Q: How does a binder grip a mostly helical surface where greasy side chains lie among acids and amides? It has to cover the former without stranding the latter away from water. The target is an antirestriction protein from Geomicrobium sp. JCM 19055, and its partner is a 93-residue minibinder.

Target: MLQSNQELGDFNILVDCCDELEDAVKLFEEGNYLIHEASTDEELGHSLMEARGYLDHLPEEVTYCFDYDDYGFQEQCNGLFYKGSEHYIEVI

Starting binder: SPNVDLDDVLNKVENATPDEAIAIIKDAVIKGMTSKDFIVVLMGMIMNGMTITKEQGDKIIDLFKLQKKLQPYEPGDKVTVSDVKFLVDRLIN

In silico complex, binder last:
Amino acid sequence: MLQSNQELGDFNILVDCCDELEDAVKLFEEGNYLIHEASTDEELGHSLMEARGYLDHLPEEVTYCFDYDDYGFQEQCNGLFYKGSEHYIEVI
Amino acid sequence: SPNVDLDDVLNKVENATPDEAIAIIKDAVIKGMTSKDFIVVLMGMIMNGMTITKEQGDKIIDLFKLQKKLQPYEPGDKVTVSDVKFLVDRLIN
């Protein structure tokens, strides 16, 4: 499969999540984003903890009991995210 | 659309001249290409470094208007003529 087709998979997701096409194009070209495969704030919270490496450093009891929903919600308040049906876009 | 394979269209357009790309897009639009797939193909053309004339850009905008006539109520469609014009302007050098 051609490399351009693989890269356009991200653009397809960005278009679905962003409010404006111009935002999707800018993010795609600049590459300062992370796509989280998540449909809910809880799934986003888990994805964020995993992507940031926090799960590697915590005991299983802590990671098992962690409030992923609250973390996902709070991080959206602290950063810039776009939400689609099956993805969140984190602007980094 | 079940009748349009986006990857096939992208592969055909990759090494096409601007006029060949327009013909490929027209065929895809007639076969039921979605508005989202239309702008993905345009982004692919931009990524490949294709440059077009204003006249060729006008033809692409007309093909999108045709797409809208053929698919007037796509579920979840948020792609506008202005969106297409934005991408077409990036292809015009």

A: The starting binder lays I39, V40, M43 and M47 of its third helix across the target's L8, F11, V15 and F28. Its K36 and R90 form salt bridges with the target's D16 and E29. Every structure and outcome here is computed, and none is measured.

Q: How would N11Y change the binder's engagement with the target?

A: Predicted engagement is about the same. In the binder's first helix, N11 hydrogen-bonds to target N5, whereas tyrosine rests against target M1. The exchange seems roughly even, and it is not kept.

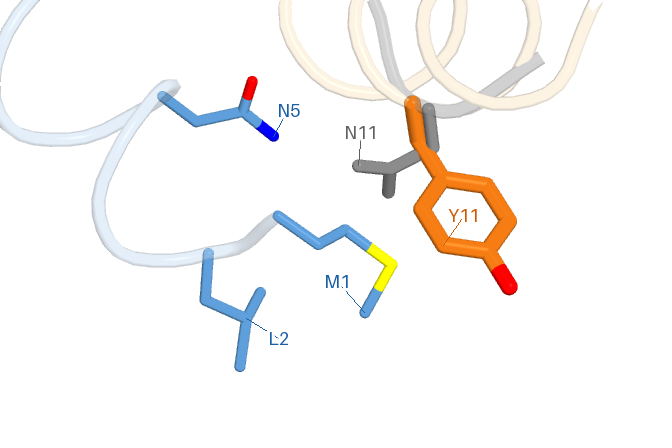
N11Y near target M1, L2 and N5, with the old side chain gray, the new one orange and target residues blue. Throughout, dashed lines are the polar contacts of just the one model drawn; the text follows the consensus of the predictions, so the two can differ.

Q: Is it true, as my colleague thinks, that the D7E mutant binds more poorly than the starting design?

A: No, predicted binding is comparable. The longer acid, also in the first helix, turns a glancing contact with target N5 into a fuller one, without evident benefit. D7 stays.

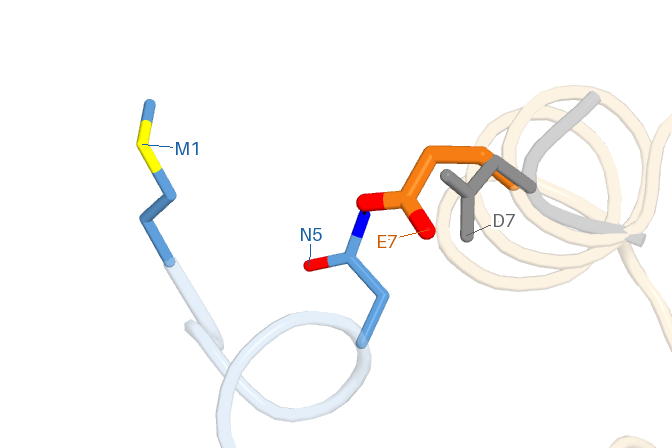
D7E beside target M1 and N5.

Q: Is M47A+D83S bad news for binding?

A: Yes, the prediction is worse. Binder M47 lies against target E7, L8 and F28, while alanine meets only Q3. In the fifth helix, serine loosens D83's contact with target L21. Lost packing is a plausible cause, though neither mutation can be blamed alone. Both are dropped.

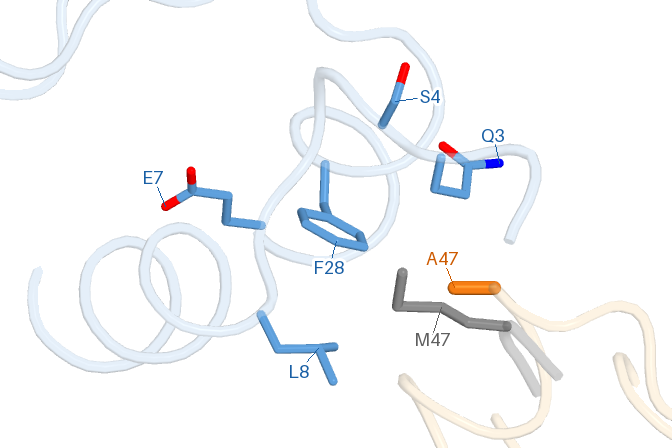
M47A with target Q3, S4, E7, L8 and F28.

Q: Is M43Y expected to enhance or reduce affinity?

A: It is expected to enhance it. Tyrosine retains methionine's contacts with target L8, F11 and F28, reaches V25 and E29, and hydrogen-bonds to E29. It probably suits a greasy patch bordered by an acid, offering a ring to one and a hydroxyl to the other. Nearby, binder I39 shifts from target V15 to L21. This becomes the best design so far.

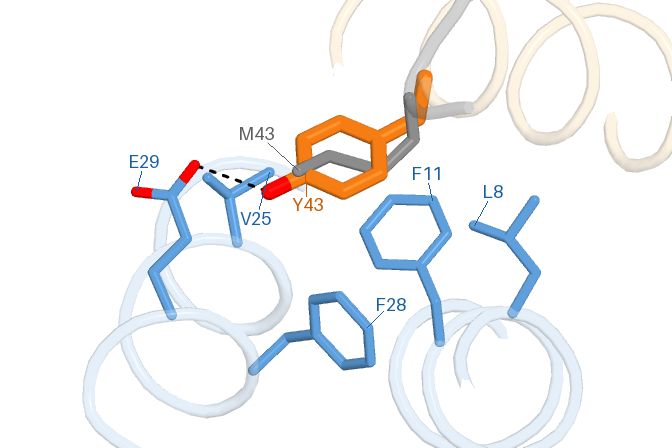
M43Y among target L8, F11, V25, F28 and E29.

Q: What is the impact of adding K36R+F86K on binding strength?

A: Predicted strength decreases. Arginine preserves the salt bridge to target D16 but loses the hydrogen bond to N12. In the fifth helix, lysine replaces aromatic packing against target E22 with a salt bridge. The binder's loop residue K78 also loses its hydrogen bond to the target's V15 backbone. A new charge pair may not repay these losses, but the mutations are not separated, and neither is kept.

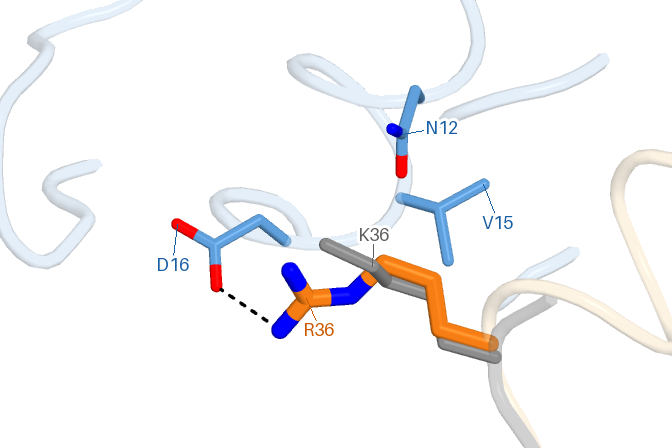
K36R with target N12, V15 and D16.

Q: Does M47L favour or disfavour binding?

A: It does neither in the prediction. Leucine only grazes target L8 and F28, where methionine sits closer, suggesting that snug contact from this position is dispensable. M47 stays.

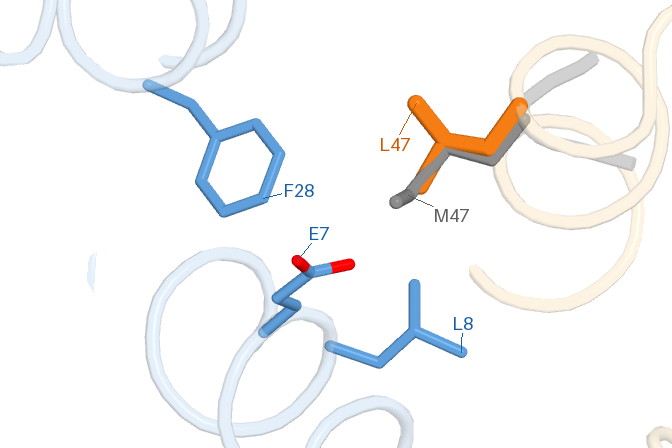
M47L near target E7, L8 and F28.

Q: How would L10I+K36T change engagement?

A: Modelled engagement is essentially unchanged. Isoleucine in the first helix maintains contact with target L8. Threonine gives up the salt bridge to target D16 and the hydrogen bond to N12, merely brushing N12 and V15. Those polar links may be worth little net, since water competes for them, although compensation by L10I is possible. The pair is set aside.

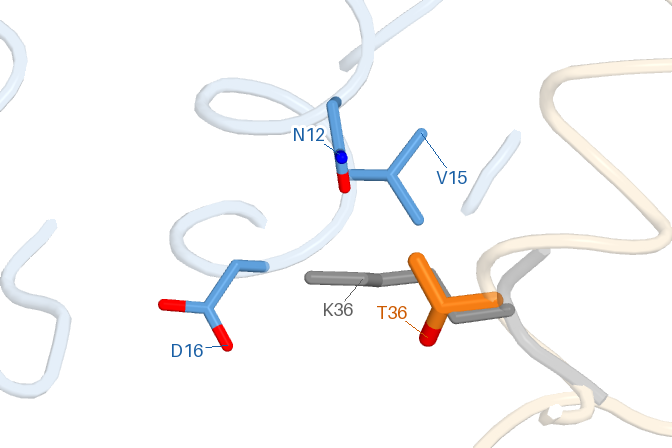
K36T beside target N12, V15 and D16.

Q: My colleague thinks M47W+R90K binds more poorly than the best design so far. Does it?

A: No, computed binding is comparable. Tryptophan still meets target L8 and F28, adds Q3 and hydrogen-bonds to the S4 backbone, while binder L10 and E14 gain hydrogen bonds to target N5. In the fifth helix, however, lysine loses R90's salt bridge to target E29. Gains and losses may cancel, and neither mutation is carried forward.

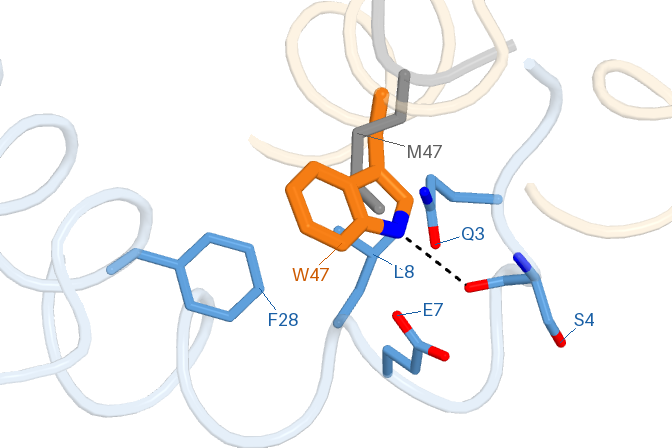
M47W with target Q3, S4, E7, L8 and F28.

Q: Is V40W+Y43F bad news for binding?

A: Yes, it is predicted to be far worse, and is discarded. Beforehand, binder V40 sits against target F11 and N12, and Y43 hydrogen-bonds to target E29. The mutant cannot be placed reliably, so its contacts are unknown. Tryptophan may crowd the interface, and phenylalanine lacks the bonding hydroxyl, but their shares cannot be told apart.

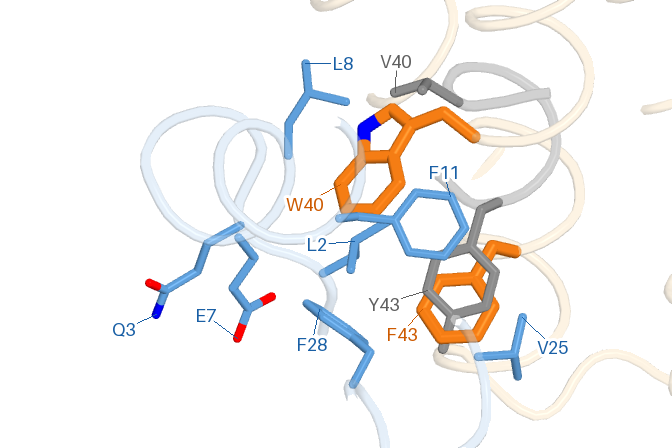
V40W+Y43F with target L2, Q3, E7, L8, F11, V25 and F28.

Q: Should G44V be expected to raise or lower affinity?

A: It is expected to do neither. Valine in the third helix settles against target L8, which glycine hardly reaches, but binder L10 and Y43 lose their contacts with that leucine. Packing seems merely redistributed, and the mutation is not kept.

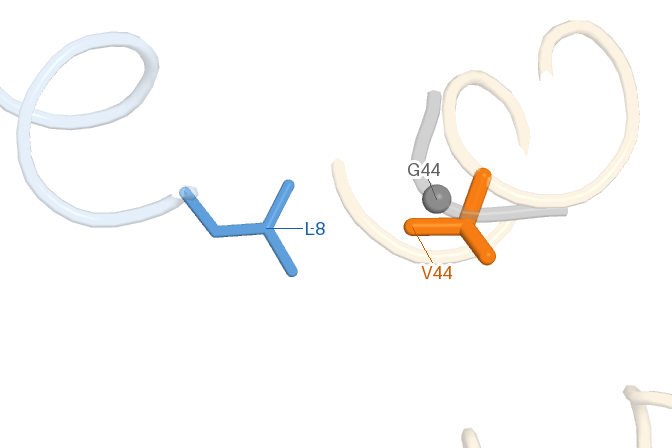
G44V beside target L8.

Q: What impact does L6I have on binding strength?

A: Predicted strength is about the same. L6, in the first helix, only skims target N12, and isoleucine finds no lasting partner. Little appears to be at stake, and L6 stays.

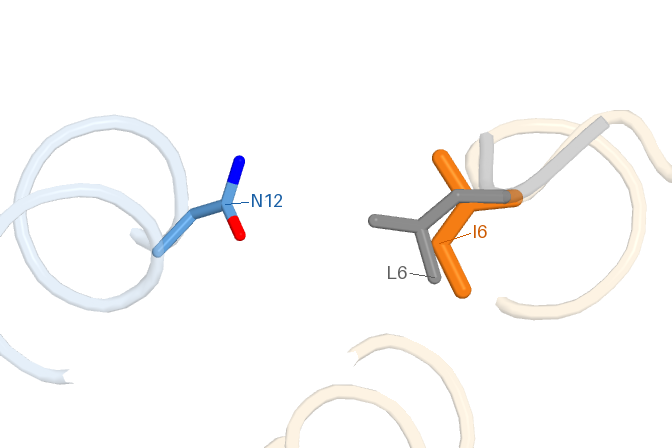
L6I with target N12.

Q: Does I39S favour or disfavour binding?

A: It is predicted to disfavour binding. Isoleucine nestles against target F11 and L21, whereas serine scarcely reaches them or V15. Binder K78 also loses its bond to the target's V15 backbone. A small polar side chain probably leaves this greasy patch poorly covered, so I39 stays.

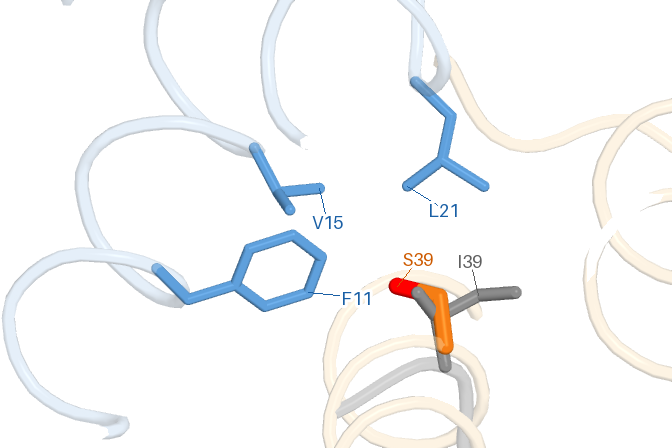
I39S among target F11, V15 and L21.

Q: How would N15H alter engagement?

A: It leaves predicted engagement much as it is. Neither residue at this binder loop position holds a persistent target contact. Binder D7 gains contact with target N5, to no apparent advantage, and the mutation is left out.

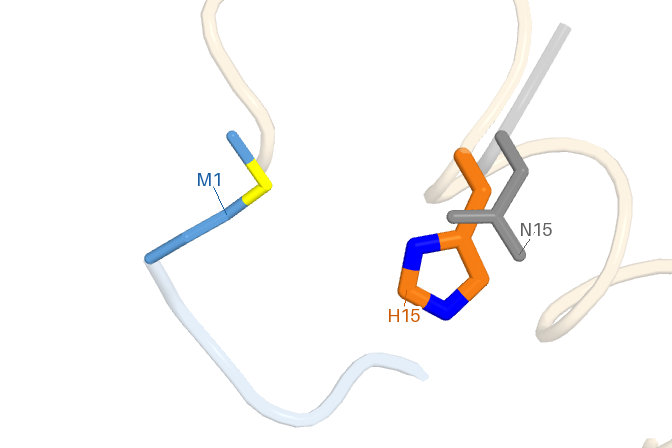
N15H with target M1.

Q: Does the V40I mutant bind more poorly, as my colleague suspects?

A: No, it is predicted to bind more strongly. Valine contacts target F11 and N12, and isoleucine only N12. Binder K36 gains packing against N12 and a hydrogen bond to its backbone, while binder M47 loosens from target F28. The extra carbon may subtly reseat the helix, but the contacts do not clearly explain the gain. V40I joins M43Y in the best design so far.

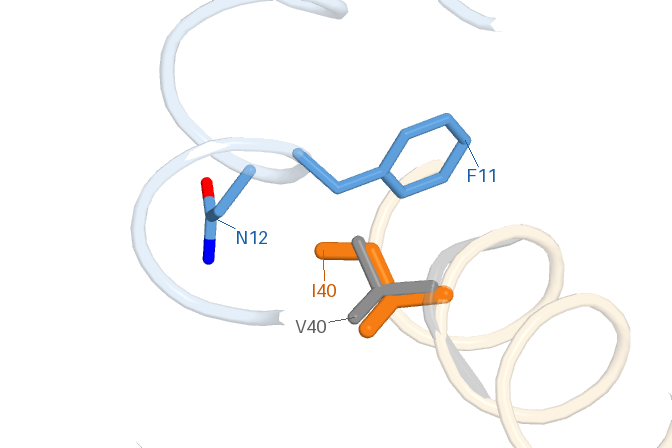
V40I beside target F11 and N12.

Q: On that background, is M47L bad news?

A: No, the prediction is neither good nor bad. Methionine's faint contact with target F28 gives way to leucine lying against target L2. The position again seems tolerant of another sizeable hydrophobic residue. M47 is retained.

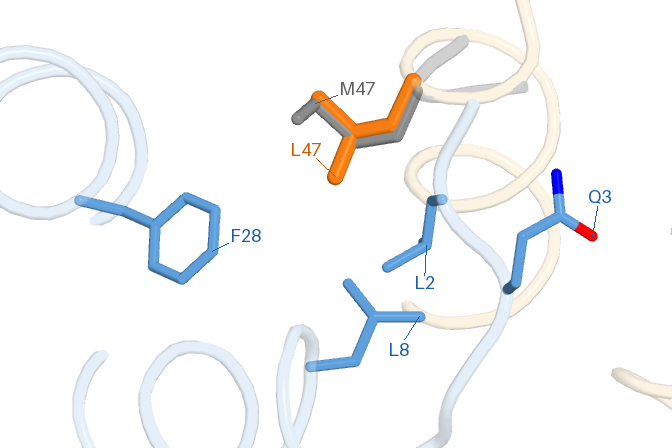
M47L with target L2, Q3, L8 and F28.

Q: Is E14R+G44A expected to enhance or reduce affinity?

A: It is expected to enhance it. In the first helix, E14 simply leans on target L2, while arginine hydrogen-bonds to the L2 backbone and to N5. Alanine lightly touches target L2 and L8, where glycine has no stable contact. Binder N11 gains a hydrogen bond to target N5, and binder M47 meets target L2 and bonds backbone to backbone with M1. Together the mutations appear to secure the target's N-terminal segment, though neither earns sole credit. Both are kept.

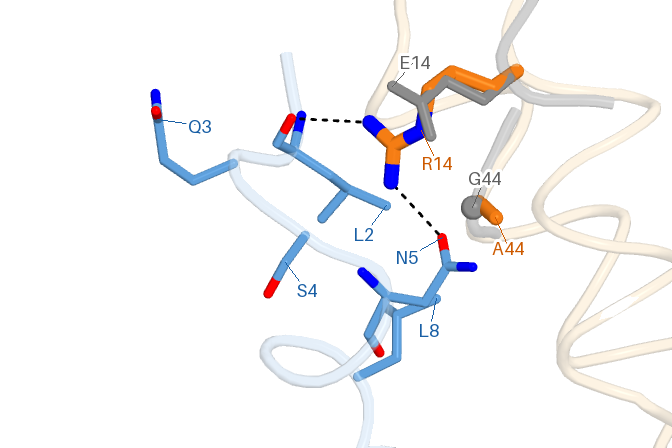
E14R+G44A with target L2, Q3, S4, N5 and L8.

Q: Which design is best overall?

A: The one carrying E14R+V40I+M43Y+G44A. It is predicted to be far better than the start, and its interface is modelled with confidence.

Final binder: SPNVDLDDVLNKVRNATPDEAIAIIKDAVIKGMTSKDFIIVLYAMIMNGMTITKEQGDKIIDLFKLQKKLQPYEPGDKVTVSDVKFLVDRLIN

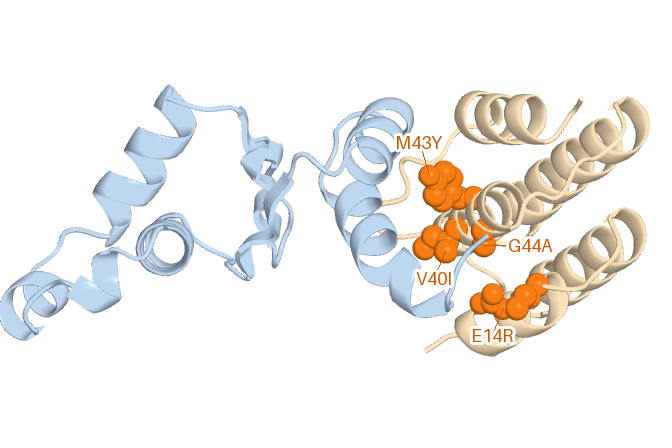
The whole final complex, with the target pale blue, the binder pale orange and side chains that differ from the start as orange spheres.

Q: What does this target want from a binder?

A: The predictions favour a closely fitted third helix: hydrophobic isoleucine at 39 against target L21, isoleucine at 40 against target N12, and tyrosine at 43 covering target L8, F11, V25 and F28 while bonding to E29. They also favour arginine at 14 paired with alanine at 44, facing the target's N-terminus.

Around that core, binder K78 bonds to the target's backbone, and K36 and R90 pair with its acids, although mutants lacking either salt bridge can fare comparably. Binder position 47 accepts methionine or leucine, and the substitutions at 6, 7, 11 and 15 matter little.

The predictions argue against a small polar residue at 39, the combined trimming in M47A+D83S, the pair K36R+F86K and, most strongly, tryptophan at 40 together with loss of the hydroxyl at 43.